# Antibody mutations at the surface of a Paenibacillus TlpA protein

The target is a TlpA disulfide reductase family protein from Paenibacillus, possibly a single domain of it.

Target sequence: MQEGDKQYGVDGAREKPVILNFWASWCDPCQQEAPELNKLAMKYSKVLDVYGINVTSQDYKPNAERFVKKYMLTFPVLYDLKGQIFDKYNGAVFPTNVLIDKNGIISEIILGVLSAEELEKKIIALTGS

Starting antibody Fv: VH: EVQLVESGGGLVKPGGSLKLSCAASGFTFSDYDMSWVRQSPEKRLEWVAEVEPVFGVSYYPDTLTGRFTISRDNAKNTLYLEMTSLRSEDTAMYYCASLTSTTAYWGQGTLVTVSA VL: DIVMTQSPSSLAVSVGEKVTMSCRSSQSLTYGDDDYGSPAWFQQKPGQSPKMLIYWASTRYSGVPDRFTGSGSGTDFTLTISSVQAEDLAVYYCKQDINEYTFGGGTKLEIK

Here is the predicted structure of the unmutated complex.
């Protein structure tokens, strides 16, 4: 059974909540979001895991790899070659941020970009910081 | 030094099964996508499978879906390929690899021969 | 699937000669304004695994001699060896990695 059929997220209980950030290199709002998400991922690294998921089925992998270097992303990046992860979260737009609590349950799906301040409020609520 | 060492190849009858292993060292295995690439006797290279390091999601070309299963054990720095319902056209050198658009690490390969 | 077609399938040249080989993709490997993104070129010497020569169509991998040059855009790409050396005897493959990986059929270079 593929892991993507689970309660969304990540396998089992985790010590930290998770944000799954679905993006494409050609997406202008993703480019706007990347520096701010990178700062917040670093700020909350003790209490939050962030995974950048490039939807490679709708992108060019070399361009996505250049995006990661350009914005000096410090969180892990995964390349969803056939869009299997994105599809399992019913993804339709970029960016999409899936917020998952430490029990592996989706607490919110954010469509589109939020201001840094609003995203940080979401992180604080998710982590209990 | 990066090393990828494949094992588990051999002679198998059509319809049979085989499990390949790849022992990895010299890099942080749990940070990298890992792939299998095979090379036919005619020297054609074909990507067979990839597994990403975090969630273990696997990817296959449409033509191979259902017969081959890639998996990894990050604690053992080991990549696997389970092959079932083997056919003569699966005869190839099977390489363990880690590939990005700008880098490539390859093992030396393990030979799988499918023959009556 | 992106089909990668290489030509010629083989050629033989003398040391010091210039060699050009071709790789054509069934769809564009460039996106927007970028002149590069794919393919990569690999060299496989007899008895060895493939080694990267060129990535992003035209960027030499570390340690690759200046005589190897990649060029092209869109669907048409070339690998040029400006002055072939004896150690260049190999099969040369192009690979796209836009999504999934597809290799060309290879060009076998022989040295007279």

The site spans a strand surface around Tyr51 and Leu78, a stretch from Asp80 to Ile85, and a loop and helix carrying Tyr60, Lys61, Pro62, Glu65 and Arg66. Antibody residues are marked HC (heavy chain) or LC (light chain), while unmarked residues belong to the target. Numbering runs sequentially along each chain.

All structures and binding outcomes here are computational estimates, and none has been measured. Each design is made from, and compared with, the best one so far, called the template.

## 1. HC Y59K

HC Y59K is expected to reduce affinity sharply. In the starting antibody, this CDR-H2 tyrosine hydrogen-bonds to Asp80 and lies against Asp80, Leu81, Lys82 and Gln84. With lysine, the model finds no reliable binding arrangement. A flexible, charged chain is probably a poor substitute for the flat ring, especially beside Lys82.

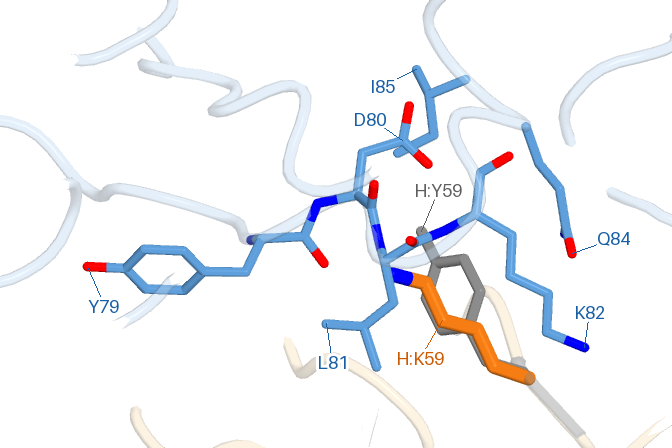
HC Y59K is overlaid on the starting pose near Asp80, Leu81, Lys82 and Gln84, with the old side chain gray, the new one orange and target residues blue. Here and below, any dashes link polar atoms that lie close in one sampled model; some don't hold up in repeat predictions, and the text doesn't count them.

## 2. HC S101R

With HC S101R, the antibody is less likely to bind, by the model. The CDR-H3 serine touches Pro62 and hydrogen-bonds to Glu65 through both backbone and side chain. Arginine trades those bonds for a salt bridge to Glu65. Some new contacts appear elsewhere, but LC Tyr101 loses its hydrogen bond to Lys61 and LC Tyr31 leaves Trp26. The salt bridge apparently does not repay the disturbance.

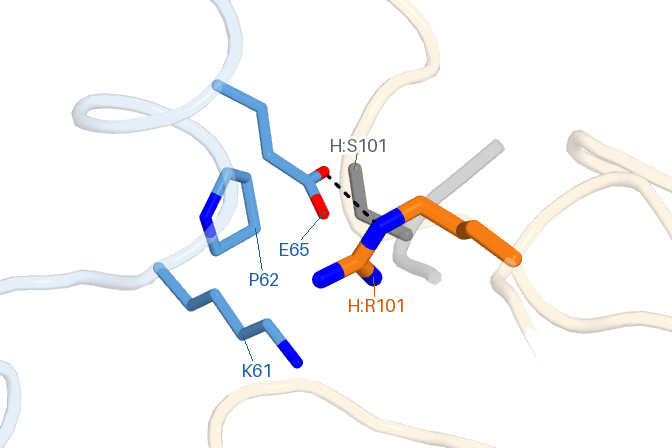
HC S101R is shown with Lys61, Pro62 and Glu65.

## 3. HC A104S with LC Y36D/D97S

The combination of HC A104S and LC Y36D/D97S is computed to be strongly unfavorable. In the template, LC Tyr36 rests against Arg66 and hydrogen-bonds to it, LC Asp97 only grazes Lys61 and Pro62, and HC Ala104 has no consistent target contact. The variant cannot be placed with confidence. Losing the tyrosine may matter, even though aspartate could pair with arginine, but the three effects cannot be separated.

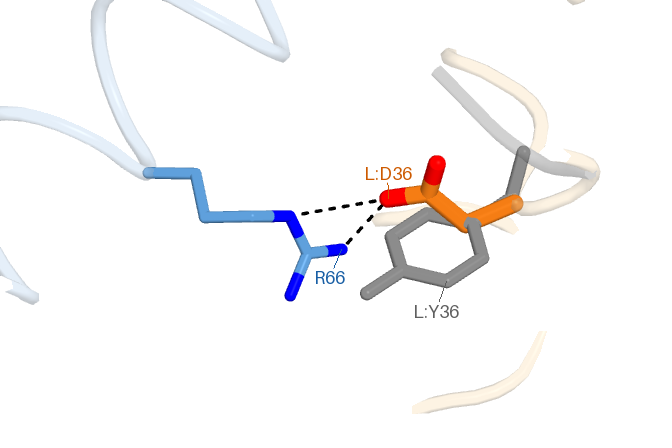
LC Y36D is shown beside Arg66.

## 4. LC Y31K

LC Y31K is expected to enhance affinity, and this design becomes the template. The CDR-L1 tyrosine touches Trp26 and Tyr60, whereas lysine keeps only Tyr60, so the contacts do not explain the gain. One possibility is that a positive charge suits a loop that also carries LC Asp33, Asp34 and Asp35.

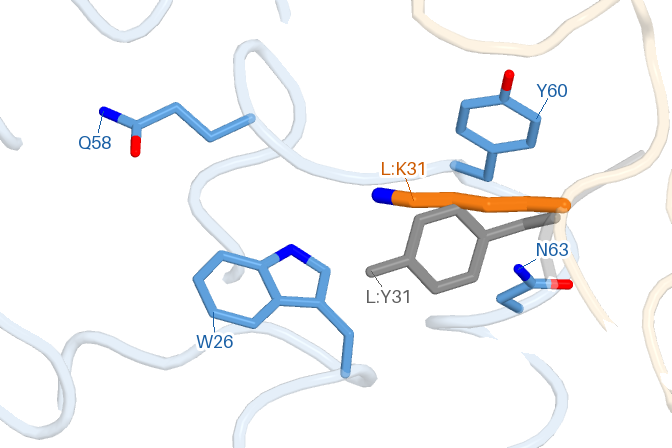
LC Y31K is shown with Trp26, Gln58, Tyr60 and Asn63.

## 5. HC F55L

Predicted affinity is essentially unchanged by HC F55L, so the template keeps phenylalanine. Its ring reaches Tyr8, Gly9, Leu20, Tyr51 and Leu78, while the smaller leucine retains just Tyr51 and Leu78. This suggests that covering those hydrophobic residues is the useful part, and the outer contacts add little.

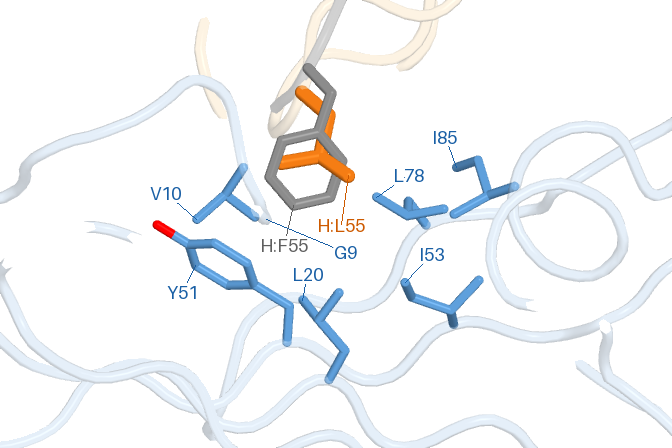
HC F55L is shown among target residues including Gly9, Leu20, Tyr51 and Leu78.

## 6. HC Y59H

HC Y59H makes the antibody far less likely to bind, by the model. The tyrosine's contacts with Asp80, Leu81, Lys82 and Gln84 give way to a complex with no dependable pose. Histidine is aromatic and can hydrogen-bond, but it is smaller and more polar, which may leave this surface poorly covered.

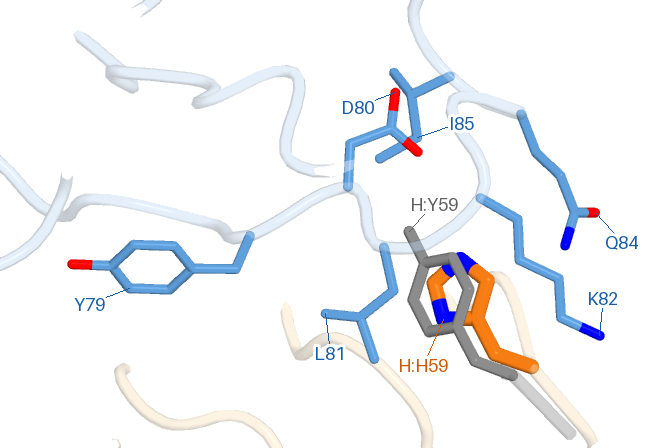
HC Y59H is shown with the Tyr79 to Lys82 segment, Gln84 and Ile85.

## 7. HC Y59F

The model computes HC Y59F to be favorable, and it joins LC Y31K in the template. Phenylalanine gives up the hydrogen bond to Asp80 but still lies against Asp80, Leu81, Lys82 and Gln84. Elsewhere, LC Ile98 picks up Pro62 and LC Asn99 leaves Thr56. Given the lysine and histidine results, the six-membered ring seems to be what counts. The hydroxyl may cost more to strip of water than its bond returns.

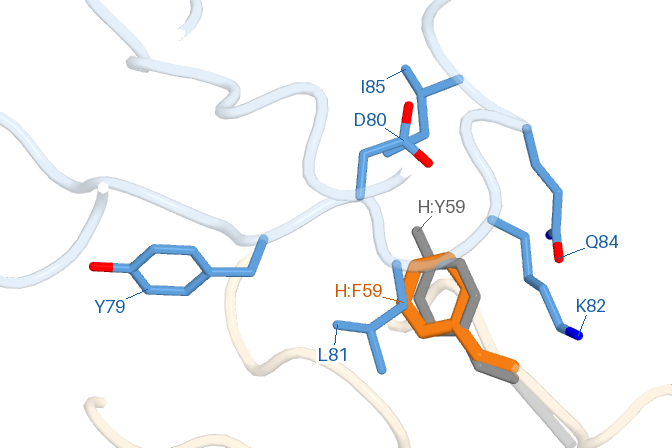
HC Y59F is shown near Asp80, Leu81, Lys82 and Gln84.

## 8. LC I98Y

Affinity is expected to fall with LC I98Y. The CDR-L3 isoleucine contacts Tyr60 and Pro62 and makes a backbone-to-backbone hydrogen bond with Lys61. Tyrosine preserves that bond and the Tyr60 contact but loses Pro62. Nearby, LC Asn99 regains Thr56, while LC Glu100 no longer nestles against Lys82. A compact, branched side chain probably fits this turn better than a long ring.

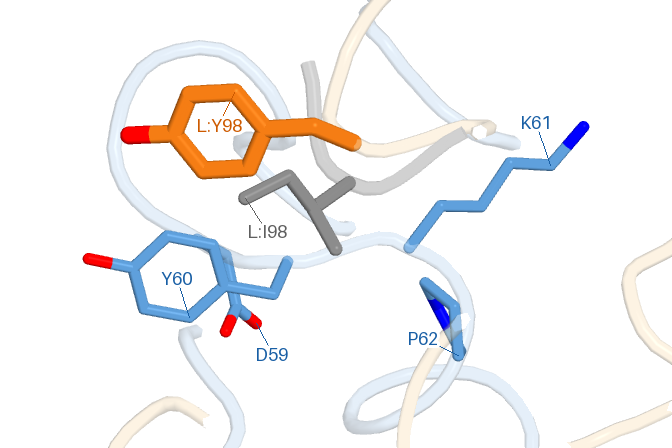
LC I98Y is shown with Asp59, Tyr60, Lys61 and Pro62.

## 9. HC D33E/V54I with LC G32D

Together, HC D33E/V54I and LC G32D are expected to enhance affinity, and all three enter the template. HC Ile54 extends valine's contacts with Tyr51 and Leu78 to include Pro76 and Val77. HC Glu33 keeps the aspartate's salt bridge to Lys61, though it also approaches the like-charged Glu65. LC position 32 has no stable target contact before or after, and LC Tyr101 gains a contact with Leu81. Wider hydrophobic coverage is a plausible explanation, but no single mutation can be credited.

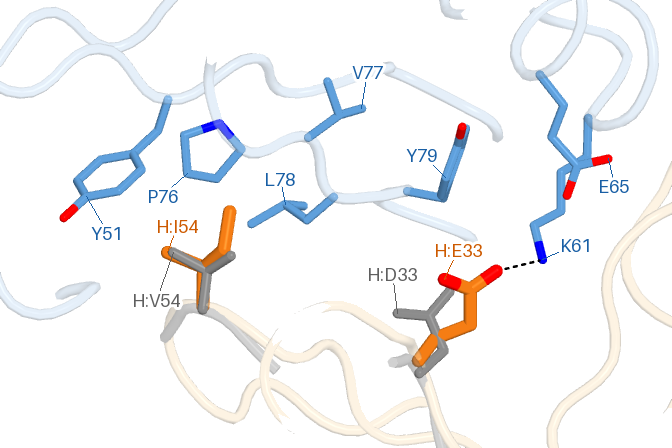
HC V54I and HC D33E are shown with Tyr51, Lys61, Glu65 and Pro76 to Tyr79.

## 10. HC I54S

HC I54S is computed to be unfavorable. Serine still touches Tyr51 but gives up Pro76, Val77 and Leu78. The salt bridge from HC Glu33 to Lys61 also disappears, as does the contact between HC Phe55 and Tyr8. A small polar group probably leaves this hydrophobic patch exposed and loosens the neighboring interactions.

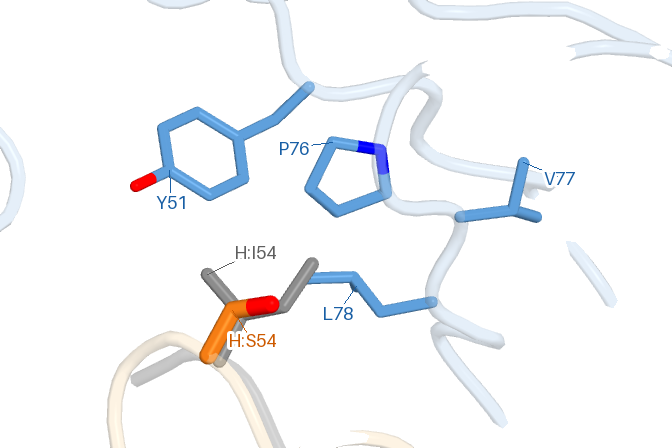
HC I54S is shown with Tyr51, Pro76, Val77 and Leu78.

## 11. HC S58G

The model finds binding about equally likely with HC S58G, and serine stays. The serine makes a backbone hydrogen bond to Gln84, whereas glycine only brushes that residue. LC Asp97 also moves away from the like-charged Glu65. Either the hydrogen bond contributes little, or the relieved repulsion offsets its loss.

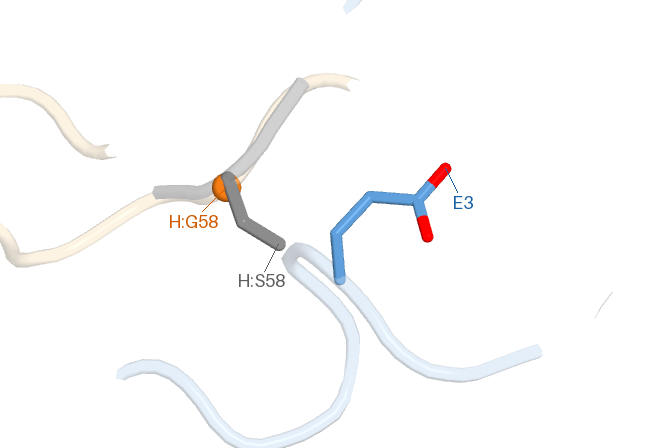
HC S58G is shown with Glu3 of the target.

## 12. HC E50F

HC E50F is expected to reduce affinity. Glutamate and phenylalanine both contact Leu81, so the ring adds no new partner. LC Tyr101 loses Leu81, LC Ile98 loses Pro62, and HC Ser58 loses its bond to Gln84, although LC Ile98 regains a backbone bond to Lys61 and LC Asn99 touches Thr56. The ring may crowd the space around Leu81, or the acid may be useful near Lys61.

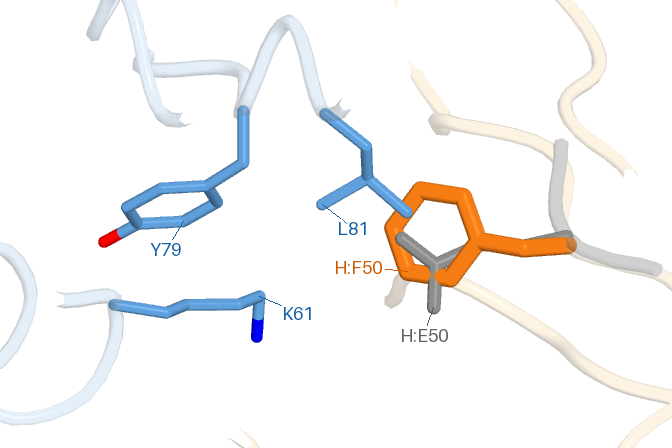
HC E50F is shown with Lys61, Tyr79 and Leu81.

## 13. HC F59D

A large drop in affinity is predicted for HC F59D. The phenylalanine's contacts with Asp80, Leu81, Lys82 and Gln84 are replaced by no credible pose at all. Aspartate removes the ring and puts a negative charge near Asp80. Since lysine and histidine also fare badly here, the missing hydrophobic ring is the likelier common cause.

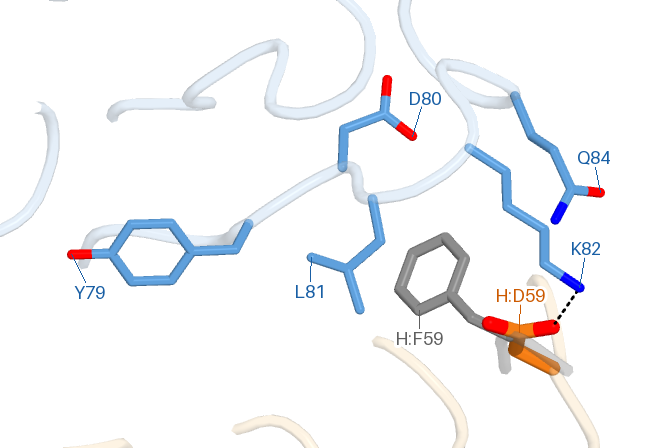
HC F59D is shown with Tyr79, Asp80, Leu81, Lys82 and Gln84.

## 14. HC T100E with LC D97Q/Y101I

Combining HC T100E with LC D97Q/Y101I leaves the antibody much less likely to bind, by the model. LC Tyr101 hydrogen-bonds to Lys61 and touches both Lys61 and Leu81, but isoleucine holds no lasting contact. LC Gln97 escapes aspartate's repulsion with Glu65 yet only skims Pro62, and HC position 100 remains marginal to Glu65.

HC Trp47 also loses Leu81, and HC Ser101 loses its backbone bond to Glu65. New CDR-L1 contacts with Tyr60 and Arg66 apparently cannot compensate. The missing tyrosine is a reasonable suspect, though it is not tested alone.

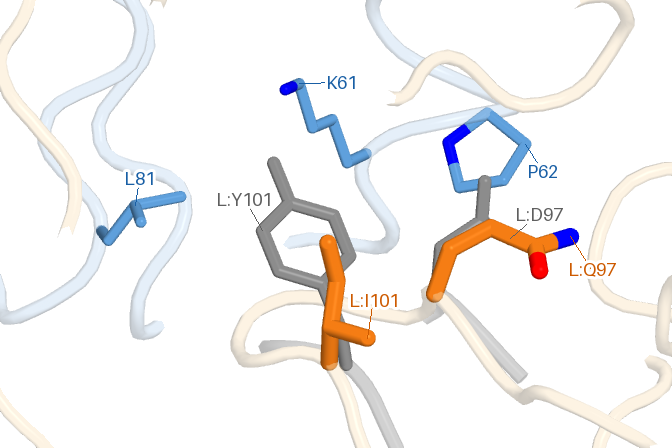
LC D97Q and LC Y101I are shown with Lys61, Pro62 and Leu81.

## 15. HC I54F

HC I54F is computed to be roughly neutral, so isoleucine remains. Phenylalanine keeps Tyr51, Pro76 and Leu78 and drops only Val77. Set against the serine result, this suggests that the patch needs hydrophobic bulk but is tolerant about its shape.

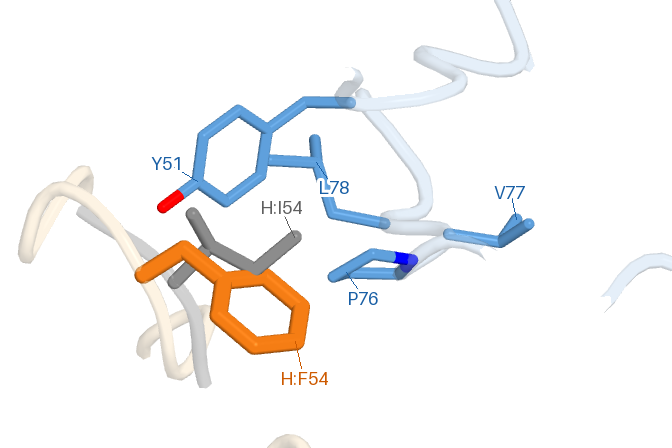
HC I54F is shown with Tyr51, Pro76, Val77 and Leu78.

## 16. HC S58R with LC L29F/Y101I

HC S58R with LC L29F/Y101I is expected to reduce affinity greatly. HC Arg58 keeps the backbone bond to Gln84, while LC Phe29 loses leucine's faint touch on Tyr60. LC Ile101 again lacks the tyrosine's contacts with Lys61 and Leu81. CDR-L1 gains contacts with Asn63 and Arg66, but HC Ile54 loses Val77 and LC Ile98 loses Pro62. Sharing LC Y101I with design 14 strengthens the case against that mutation without proving it.

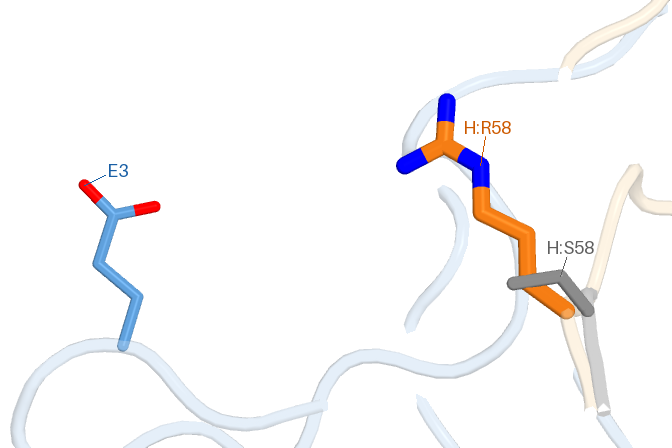
HC S58R is shown with Glu3 of the target.

## What the predictions favor

The best design overall is design 9, carrying HC D33E/V54I/Y59F and LC Y31K/G32D. It is predicted to bind much better than the starting antibody, and its interface is modelled with confidence.

Final sequence: VH: EVQLVESGGGLVKPGGSLKLSCAASGFTFSDYEMSWVRQSPEKRLEWVAEVEPIFGVSFYPDTLTGRFTISRDNAKNTLYLEMTSLRSEDTAMYYCASLTSTTAYWGQGTLVTVSA VL: DIVMTQSPSSLAVSVGEKVTMSCRSSQSLTKDDDDYGSPAWFQQKPGQSPKMLIYWASTRYSGVPDRFTGSGSGTDFTLTISSVQAEDLAVYYCKQDINEYTFGGGTKLEIK

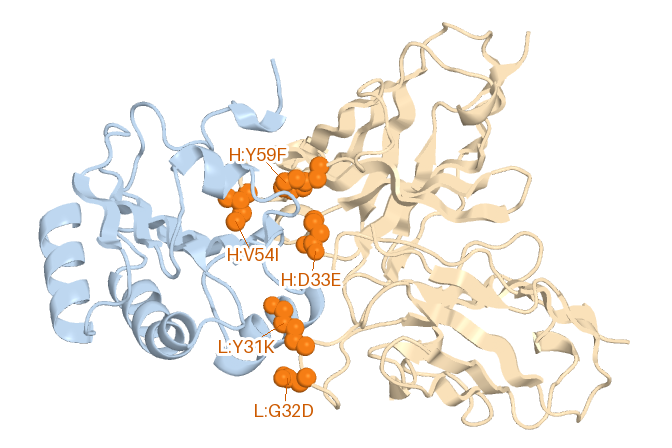
The final complex is shown with the target pale blue, the antibody pale orange and the side chains that differ from the start as orange spheres.

The clearest preference is a six-membered aromatic ring at HC 59, lying against Asp80, Leu81, Lys82 and Gln84, with phenylalanine ahead of tyrosine. The Tyr51 and Leu78 patch favors hydrophobic side chains: isoleucine or phenylalanine at HC 54, and phenylalanine or leucine at HC 55.

Around Tyr60 to Glu65, the predictions favor lysine at LC 31, compact isoleucine at LC 98 and a small hydrogen-bonding serine at HC 101. LC Tyr101, which spans Lys61 and Leu81, looks worth keeping, though that evidence comes from combined mutations. The final model also pairs acids with the target's basic residues: HC Glu33 with Lys61, HC Asp62 and LC Glu100 with Lys82, and LC Asp35 with Arg66. Their individual value is untested.

The predictions argue against charged side chains or histidine at HC 59, serine at HC 54, and extra bulk at HC 50, HC 101 or LC 98, even when that bulk brings a new salt bridge.